Engineer: A phenylalanine sits on a strand amid the largely loop-built site on our target, the autoproteolytic subunit of DNA polymerase V from Enterobacteriaceae.

The target reads: MATFSAFENPAQDFITSRIDLNELLAPNQNSIYYFKAAGECMIEGGISEGDLLVVDSSLNPEHGCIVIAVVEAEFIVRQLHLHPVVQLTPLNVKFKPIIIANEDTLDIFGVVTFIIKSAK

The starting nanobody reads: QVQLQESGGGLEQAGDSLRLSCAASGLTISFPVHGWFRQAPGKEREFVAYIRSFDDETYYTNSVKGRFTISRDNAKNTVYLQMNSLKPEDTAVYYCARKNNNGPSTSEEDFDYWGQGTQVTVSS

Backbone model:
């Protein structure tokens, strides 16, 4: 007798756990901010106009992080580079990095932890 | 190589005023939360006040509310603590501190960089 139990309902294994979005996105709600992305400076990094950015203001900014920075009193989203020079790098070849001079300091509001895109 | 230096401490009489300064140098990324802590003889270091650069939000421990004011001077990269109506209980070493992120906190373990301290003594 050939047992035919190797075929299980494949749809049942598709859903393995329920995710609490507050626990995932905002584990420390006092430090979490939501920004809507504008423009195209980060499109090659997967951030398009209208995407929702989850920003954690309690994280230390590090090299390679996507950050919200304050430049000329405006919030902008860039990749942070700390070496060889401090700069805010767009992820779009059409745009130039902003290089921070040695005498200046860079204001970082927070670190982008999630990018939320509408599927529609 | 961030360096924080307090100044302005000294001996005062109860009811007098004193202004502490904290100058910062060697910053590459600004430290957006600026704090003052103090340590009285025989006691643990305690939070006094903070100011956040992003929105100038201030917060004070209850024992200094209405008497102390934290402020900052953007051009000089300096934070101040104006201490009015001093009491003998305010006698302590005062430390300035910086936090490398915008997370609010009154806990000393959350602050990343510290000055050496300045003595404030208030006699009755």
């Amino acid at each position: 007798m050939a047992t035919f139990s190797a075929f299980e309902n494949p749809a049942q294994d598709f859903i393995t756990s329920r995710i609490d979005l507050n626990e995932l996105l905002a584990p420390n709600q006092n430090s979490i901010y939501y920004f809507k992305a504008a423009g195209e400076c980060m499109i090659e990094g997967g951030i398009s106009e209208g995407d929702l950015l989850v920003v954690d203001s309690s994280l230390n900014p590090e090299h390679g992080c996507i950050v919200i920075a304050v430049v000329e009193a405006e919030f902008i989203v860039r990749q942070l580079h700390l070496h060889p020079v401090v700069q805010l790098t767009p992820l779009n070849v059409k745009f130039k990095p902003i290089i921070i001079a040695n005498e200046d300091t860079l204001d970082i509001f927070g670190v982008v932890t999630f990018i939320i895109k509408s599927a529609k | 190589q961030v360096q924080l230096q307090e100044s302005g401490g000294g001996l005062e009489q109860a009811g007098d005023s004193l202004r502490l300064s904290c100058a910062a140098s060697g910053l590459t990324i600004s430290f957006p939360v600026h704090g003052w802590f103090r340590q009285a003889p025989g006691k643990e270091r305690e939070f006094v006040a903070y100011i956040r650069s992003f929105d100038d939000e201030t917060y004070y421990t209850n024992s200094v509310k209405g008497r102390f004011t934290i402020s900052r001077d953007n051009a000089k990269n300096t934070v101040y603590l104006q201490m009015n109506s001093l009491k003998p209980e305010d006698t302590a070493v005062y430390y300035c501190a910086r936090k490398n992120n915008n997370g609010p906190s009154t806990s000393e373990e959350d602050f990343d960089y510290w000055g050496q301290g300045t003595q404030v003594t208030v006699s009755s």

Numbering is sequential along each chain, not by an antibody scheme. How do they meet?

Analyst: All structures and binding outcomes here are computed, not measured. The binder's CDR1 pairs backbones with target L106, its CDR2 residue F54 rests on target F75 and F109, and its CDR3 follows target S57 to N60.

Engineer: Which direction does binding move with I29R, in CDR1?

Analyst: Downward, by prediction. Binder I29 packs against target L82, while the arginine variant finds no reliable pose. A long, charged side chain probably suits this greasy spot poorly.

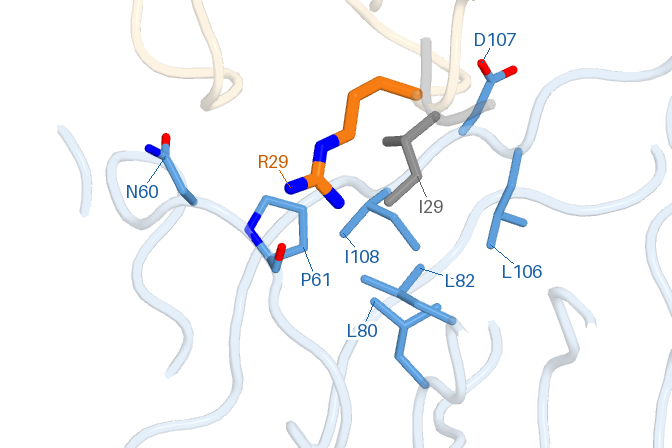
I29R overlaid on the earlier pose near target L82 and L106, with the old side chain gray, the new orange and target residues blue. Dashes in these pictures mark polar contacts in a single prediction; some don't hold up in repeat predictions, and the text doesn't count them.

Engineer: Would G103S, in CDR3, hurt how this binder sticks?

Analyst: No, likely no real effect. Serine keeps the backbone hydrogen bond to target S57 and adds contact with S58, apparently too little to matter.

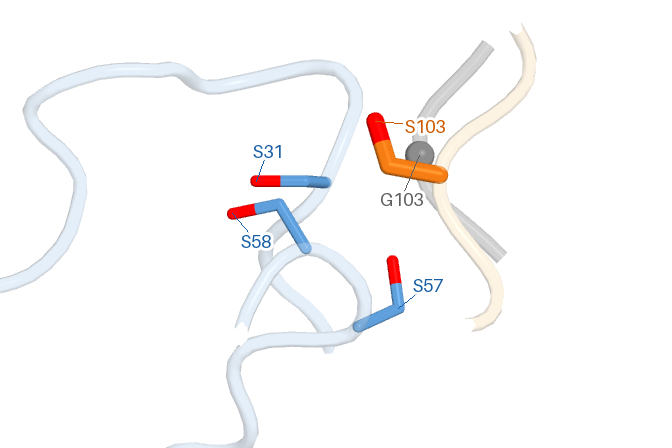
G103S beside target S31, S57 and S58.

Engineer: Describe the predicted consequence of N101D, also in CDR3.

Analyst: Decline. Binder N101 hydrogen-bonds to target N60 and the S58 backbone, and lies against S58 and L59. The aspartate variant cannot be placed confidently. Its shape is similar, but it is charged and lacks the amide's hydrogen-bond donor.

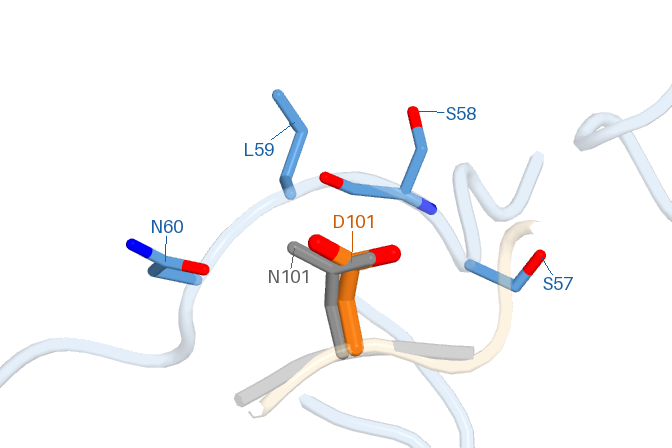
N101D overlaid on the earlier pose, with target S57 to N60.

Engineer: Would I29L make the binder better?

Analyst: Probably not; it looks unchanged. Leucine keeps target L82 and reaches L106, so another hydrocarbon seems acceptable in this design.

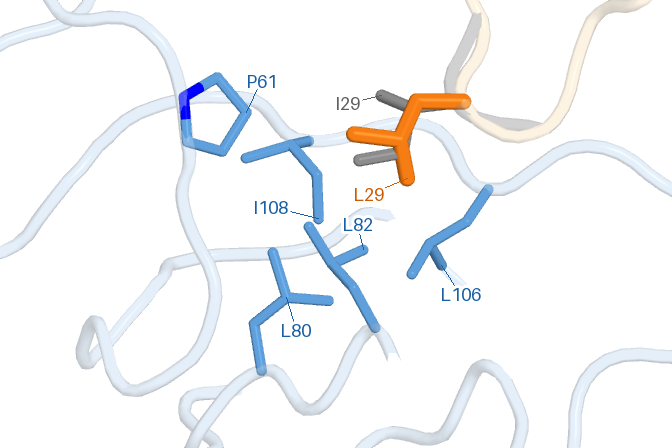
I29L among target L80, L82, L106 and I108.

Engineer: Is G103H predicted to improve on the running best?

Analyst: Yes, and it is carried forward. Histidine retains the backbone bond to target S57 and lies against target N30, S31 and S58, although binder N102 loses its packing on S57. The polar ring plausibly covers a polar patch beyond glycine's or serine's reach.

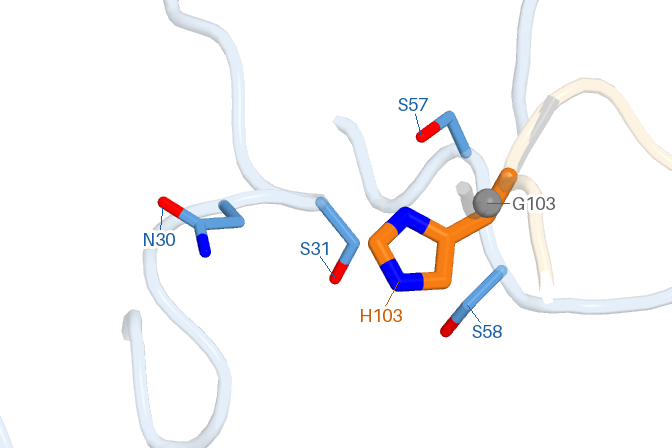
G103H with target N30, S31, S57 and S58.

Engineer: Where does H103W take binding?

Analyst: Downward, in the model. Tryptophan touches the same target residues, and CDR1 even gains contacts with target T105 and D107, so the contacts don't explain the drop. Perhaps the bulkier, greasier ring fits this polar patch less well.

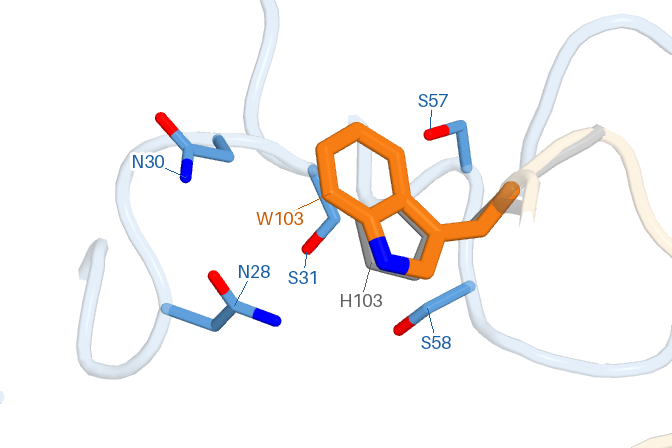
H103W with target N28, N30, S31 and S58.

Engineer: Would S30T, in CDR1, hurt?

Analyst: No real effect is expected. Threonine preserves the backbone bond to target L106 and meets P61. Binder I29 and F54 pick up target L106 and F75 respectively, while binder N101 loses target L59. We keep serine.

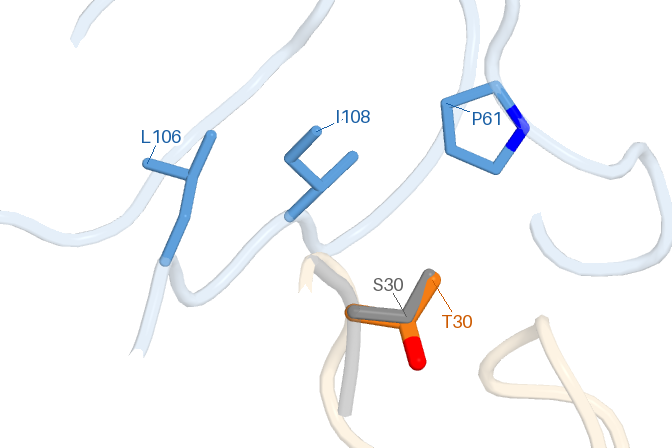
S30T near target P61, L106 and I108.

Engineer: A verdict on the modelled effect of N100R, in CDR3?

Analyst: Improvement. The asparagine only grazes target N60 and P61, whereas arginine lies along N60 and forms a salt bridge with E62. Binder S30 gains a hydrogen bond to target D107, and binder D112 loses one to N60. Length and positive charge are the likely advantages, and R100 joins H103 in the running best.

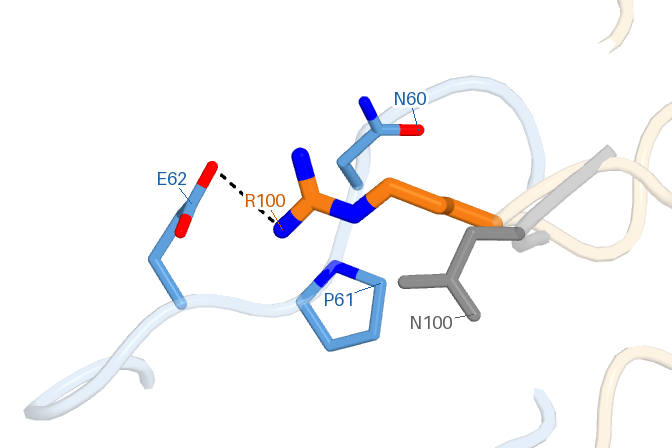
N100R with target N60, P61 and E62.

Engineer: Would R100Y+N101G+N102L make the binder better?

Analyst: Probably not; it looks far worse, with no dependable pose. The mutations remove the charge facing target E62 and the amide bonding to S58 and N60. They also replace binder N102, which bonds to the target backbone at S57 and F109. The blame cannot be divided among them.

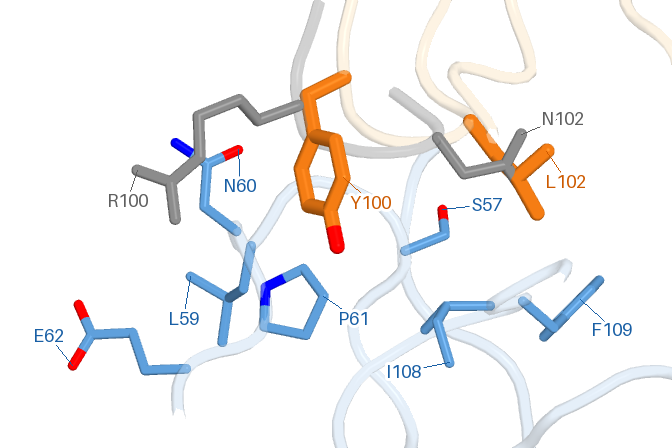
R100Y and N102L near target S57, N60, E62 and F109.

Engineer: Is N101D predicted to be an improvement now that R100 and H103 are present?

Analyst: No, a large step backward, again without a credible pose. The improved neighbors apparently cannot replace the amide's bonds to target S58 and N60.

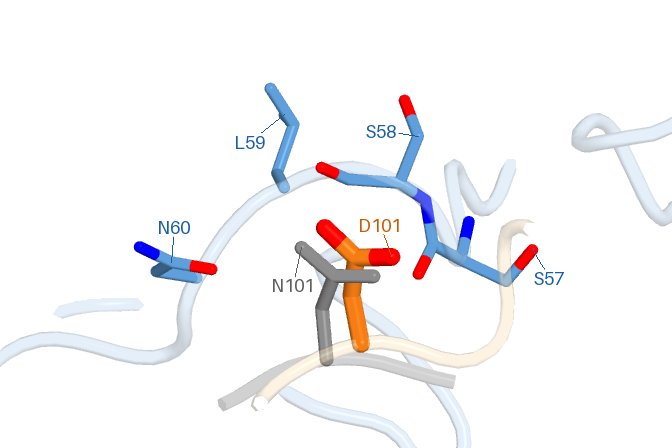
N101D superimposed on the running best's pose, near target S58 and N60.

Engineer: Which way does binding go with N101L?

Analyst: Sharply downward, by prediction, and no clear pose emerges. Leucine is about asparagine's size and uncharged, but its side chain forms no hydrogen bonds. Together with aspartate, this suggests the position needs the amide itself.

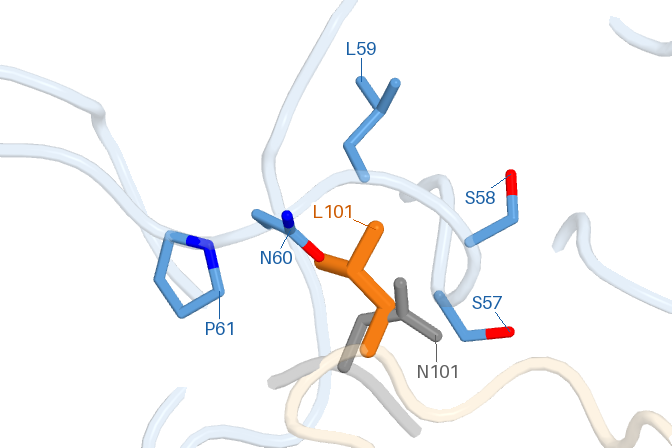
N101L overlaid on the earlier pose, with target S57 to P61.

Engineer: Would T28S+I29V+F54L, spanning CDR1 and CDR2, hurt?

Analyst: No, likely little changes. Binder position 28 stays at the fringe, and valine settles against target L82, which I29 only brushes in the running best. Leucine at 54 keeps target V70, D107 and F109 but loses I108. Smaller side chains seem tolerated as a set, though gains and losses could cancel. None is retained.

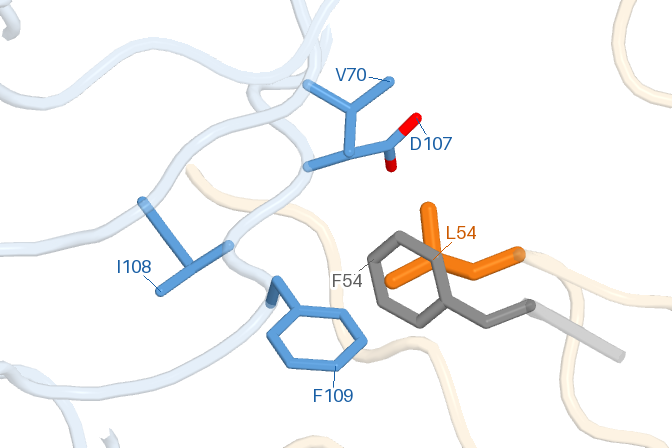
F54L with target V70, D107, I108 and F109.

Engineer: What is predicted for T28N+I29V+N101D?

Analyst: Decline, and a steep one, with no trustworthy pose. N101D is the likely culprit, since by itself it causes a large drop in this same design. The CDR1 mutations cannot be judged from this step.

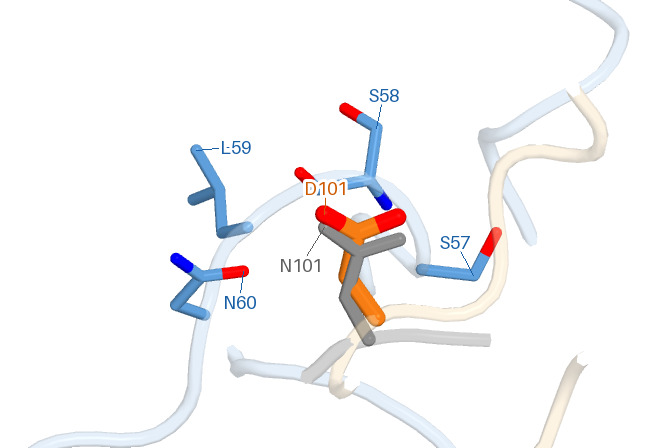
N101D laid onto the earlier pose, beside target S57, S58, L59 and N60.

Engineer: Would L27S+T28Q+S30A, all in CDR1, make the binder better?

Analyst: Probably, yes, and all three are carried forward. Where threonine barely reaches the target, glutamine lies against V86, hydrogen-bonds to the backbone of I100 and A101, and pairs backbones with L106. Serine at 27 gives up most contact with target T105. Alanine at 30 loses the hydrogen bond to target D107, but keeps its packing there and its backbone bond to L106. Glutamine's reach is a plausible explanation, but no variant isolates it.

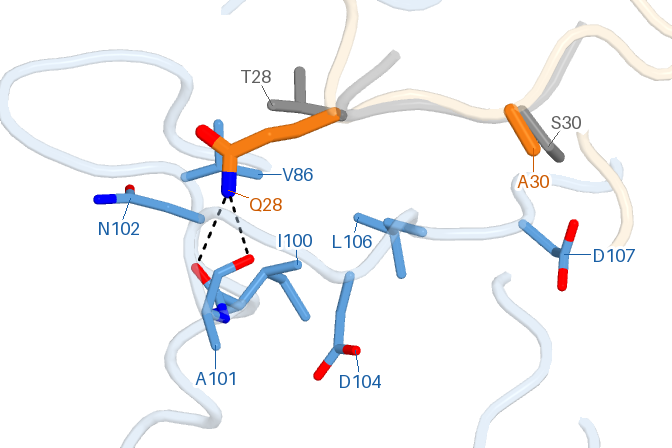
T28Q and S30A with target V86, I100, A101, L106 and D107.

Engineer: Is I29L predicted to improve on this running best?

Analyst: No, a step backward. Isoleucine now packs against target L82, L106 and I108, and leucine misses I108. The same mutation is neutral in the starting design, so branching may matter more with CDR1 seated this way.

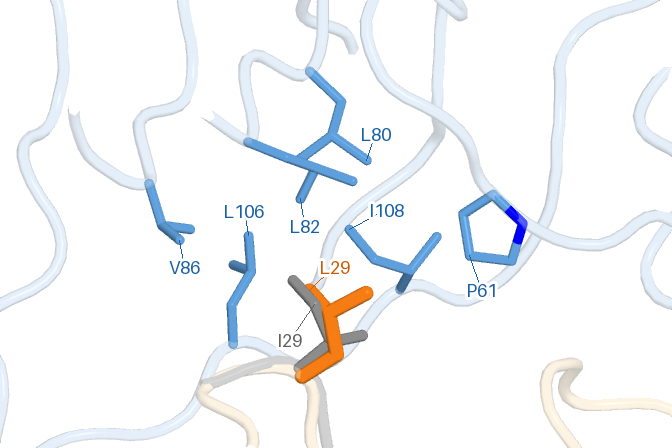
I29L near target L82, V86, L106 and I108.

Engineer: Which design is best overall?

Analyst: The one carrying L27S+T28Q+S30A+N100R+G103H. It is predicted to bind far better than the start, with moderate confidence in its interface.

Its sequence is: QVQLQESGGGLEQAGDSLRLSCAASGSQIAFPVHGWFRQAPGKEREFVAYIRSFDDETYYTNSVKGRFTISRDNAKNTVYLQMNSLKPEDTAVYYCARKRNNHPSTSEEDFDYWGQGTQVTVSS

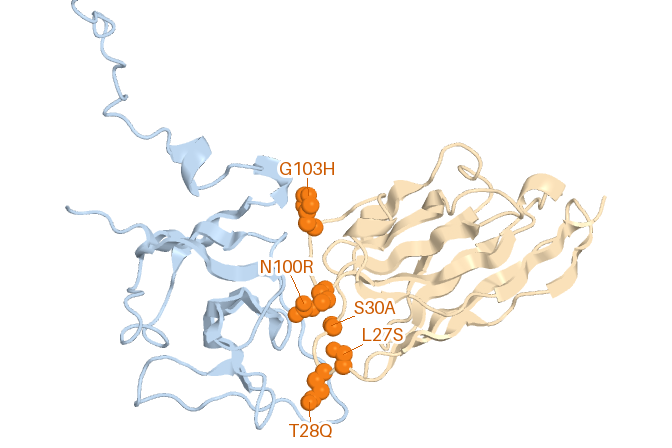
The final complex, target pale blue and binder pale orange, with side chains that differ from the start as orange spheres.

Engineer: So what does this target want from a binder?

Analyst: In CDR3, the predictions favor a long positive side chain at 100 for target E62, asparagine at 101 for S58 and N60, and histidine at 103 against target N30, S31 and S58. Binder positions 102 and 103 both bond to the target's S57 backbone.

In CDR1, they favor isoleucine at 29 against target L82, L106 and I108, with positions 28 and 30 bonding to the L106 backbone. Glutamine at 28 is favored together with serine at 27 and alanine at 30. In CDR2, a hydrophobic residue at 54 covers target V70 and F109.

They argue against arginine at 29, leucine there in the final CDR1, tryptophan at 103 and, most strongly, giving up the amide at 101.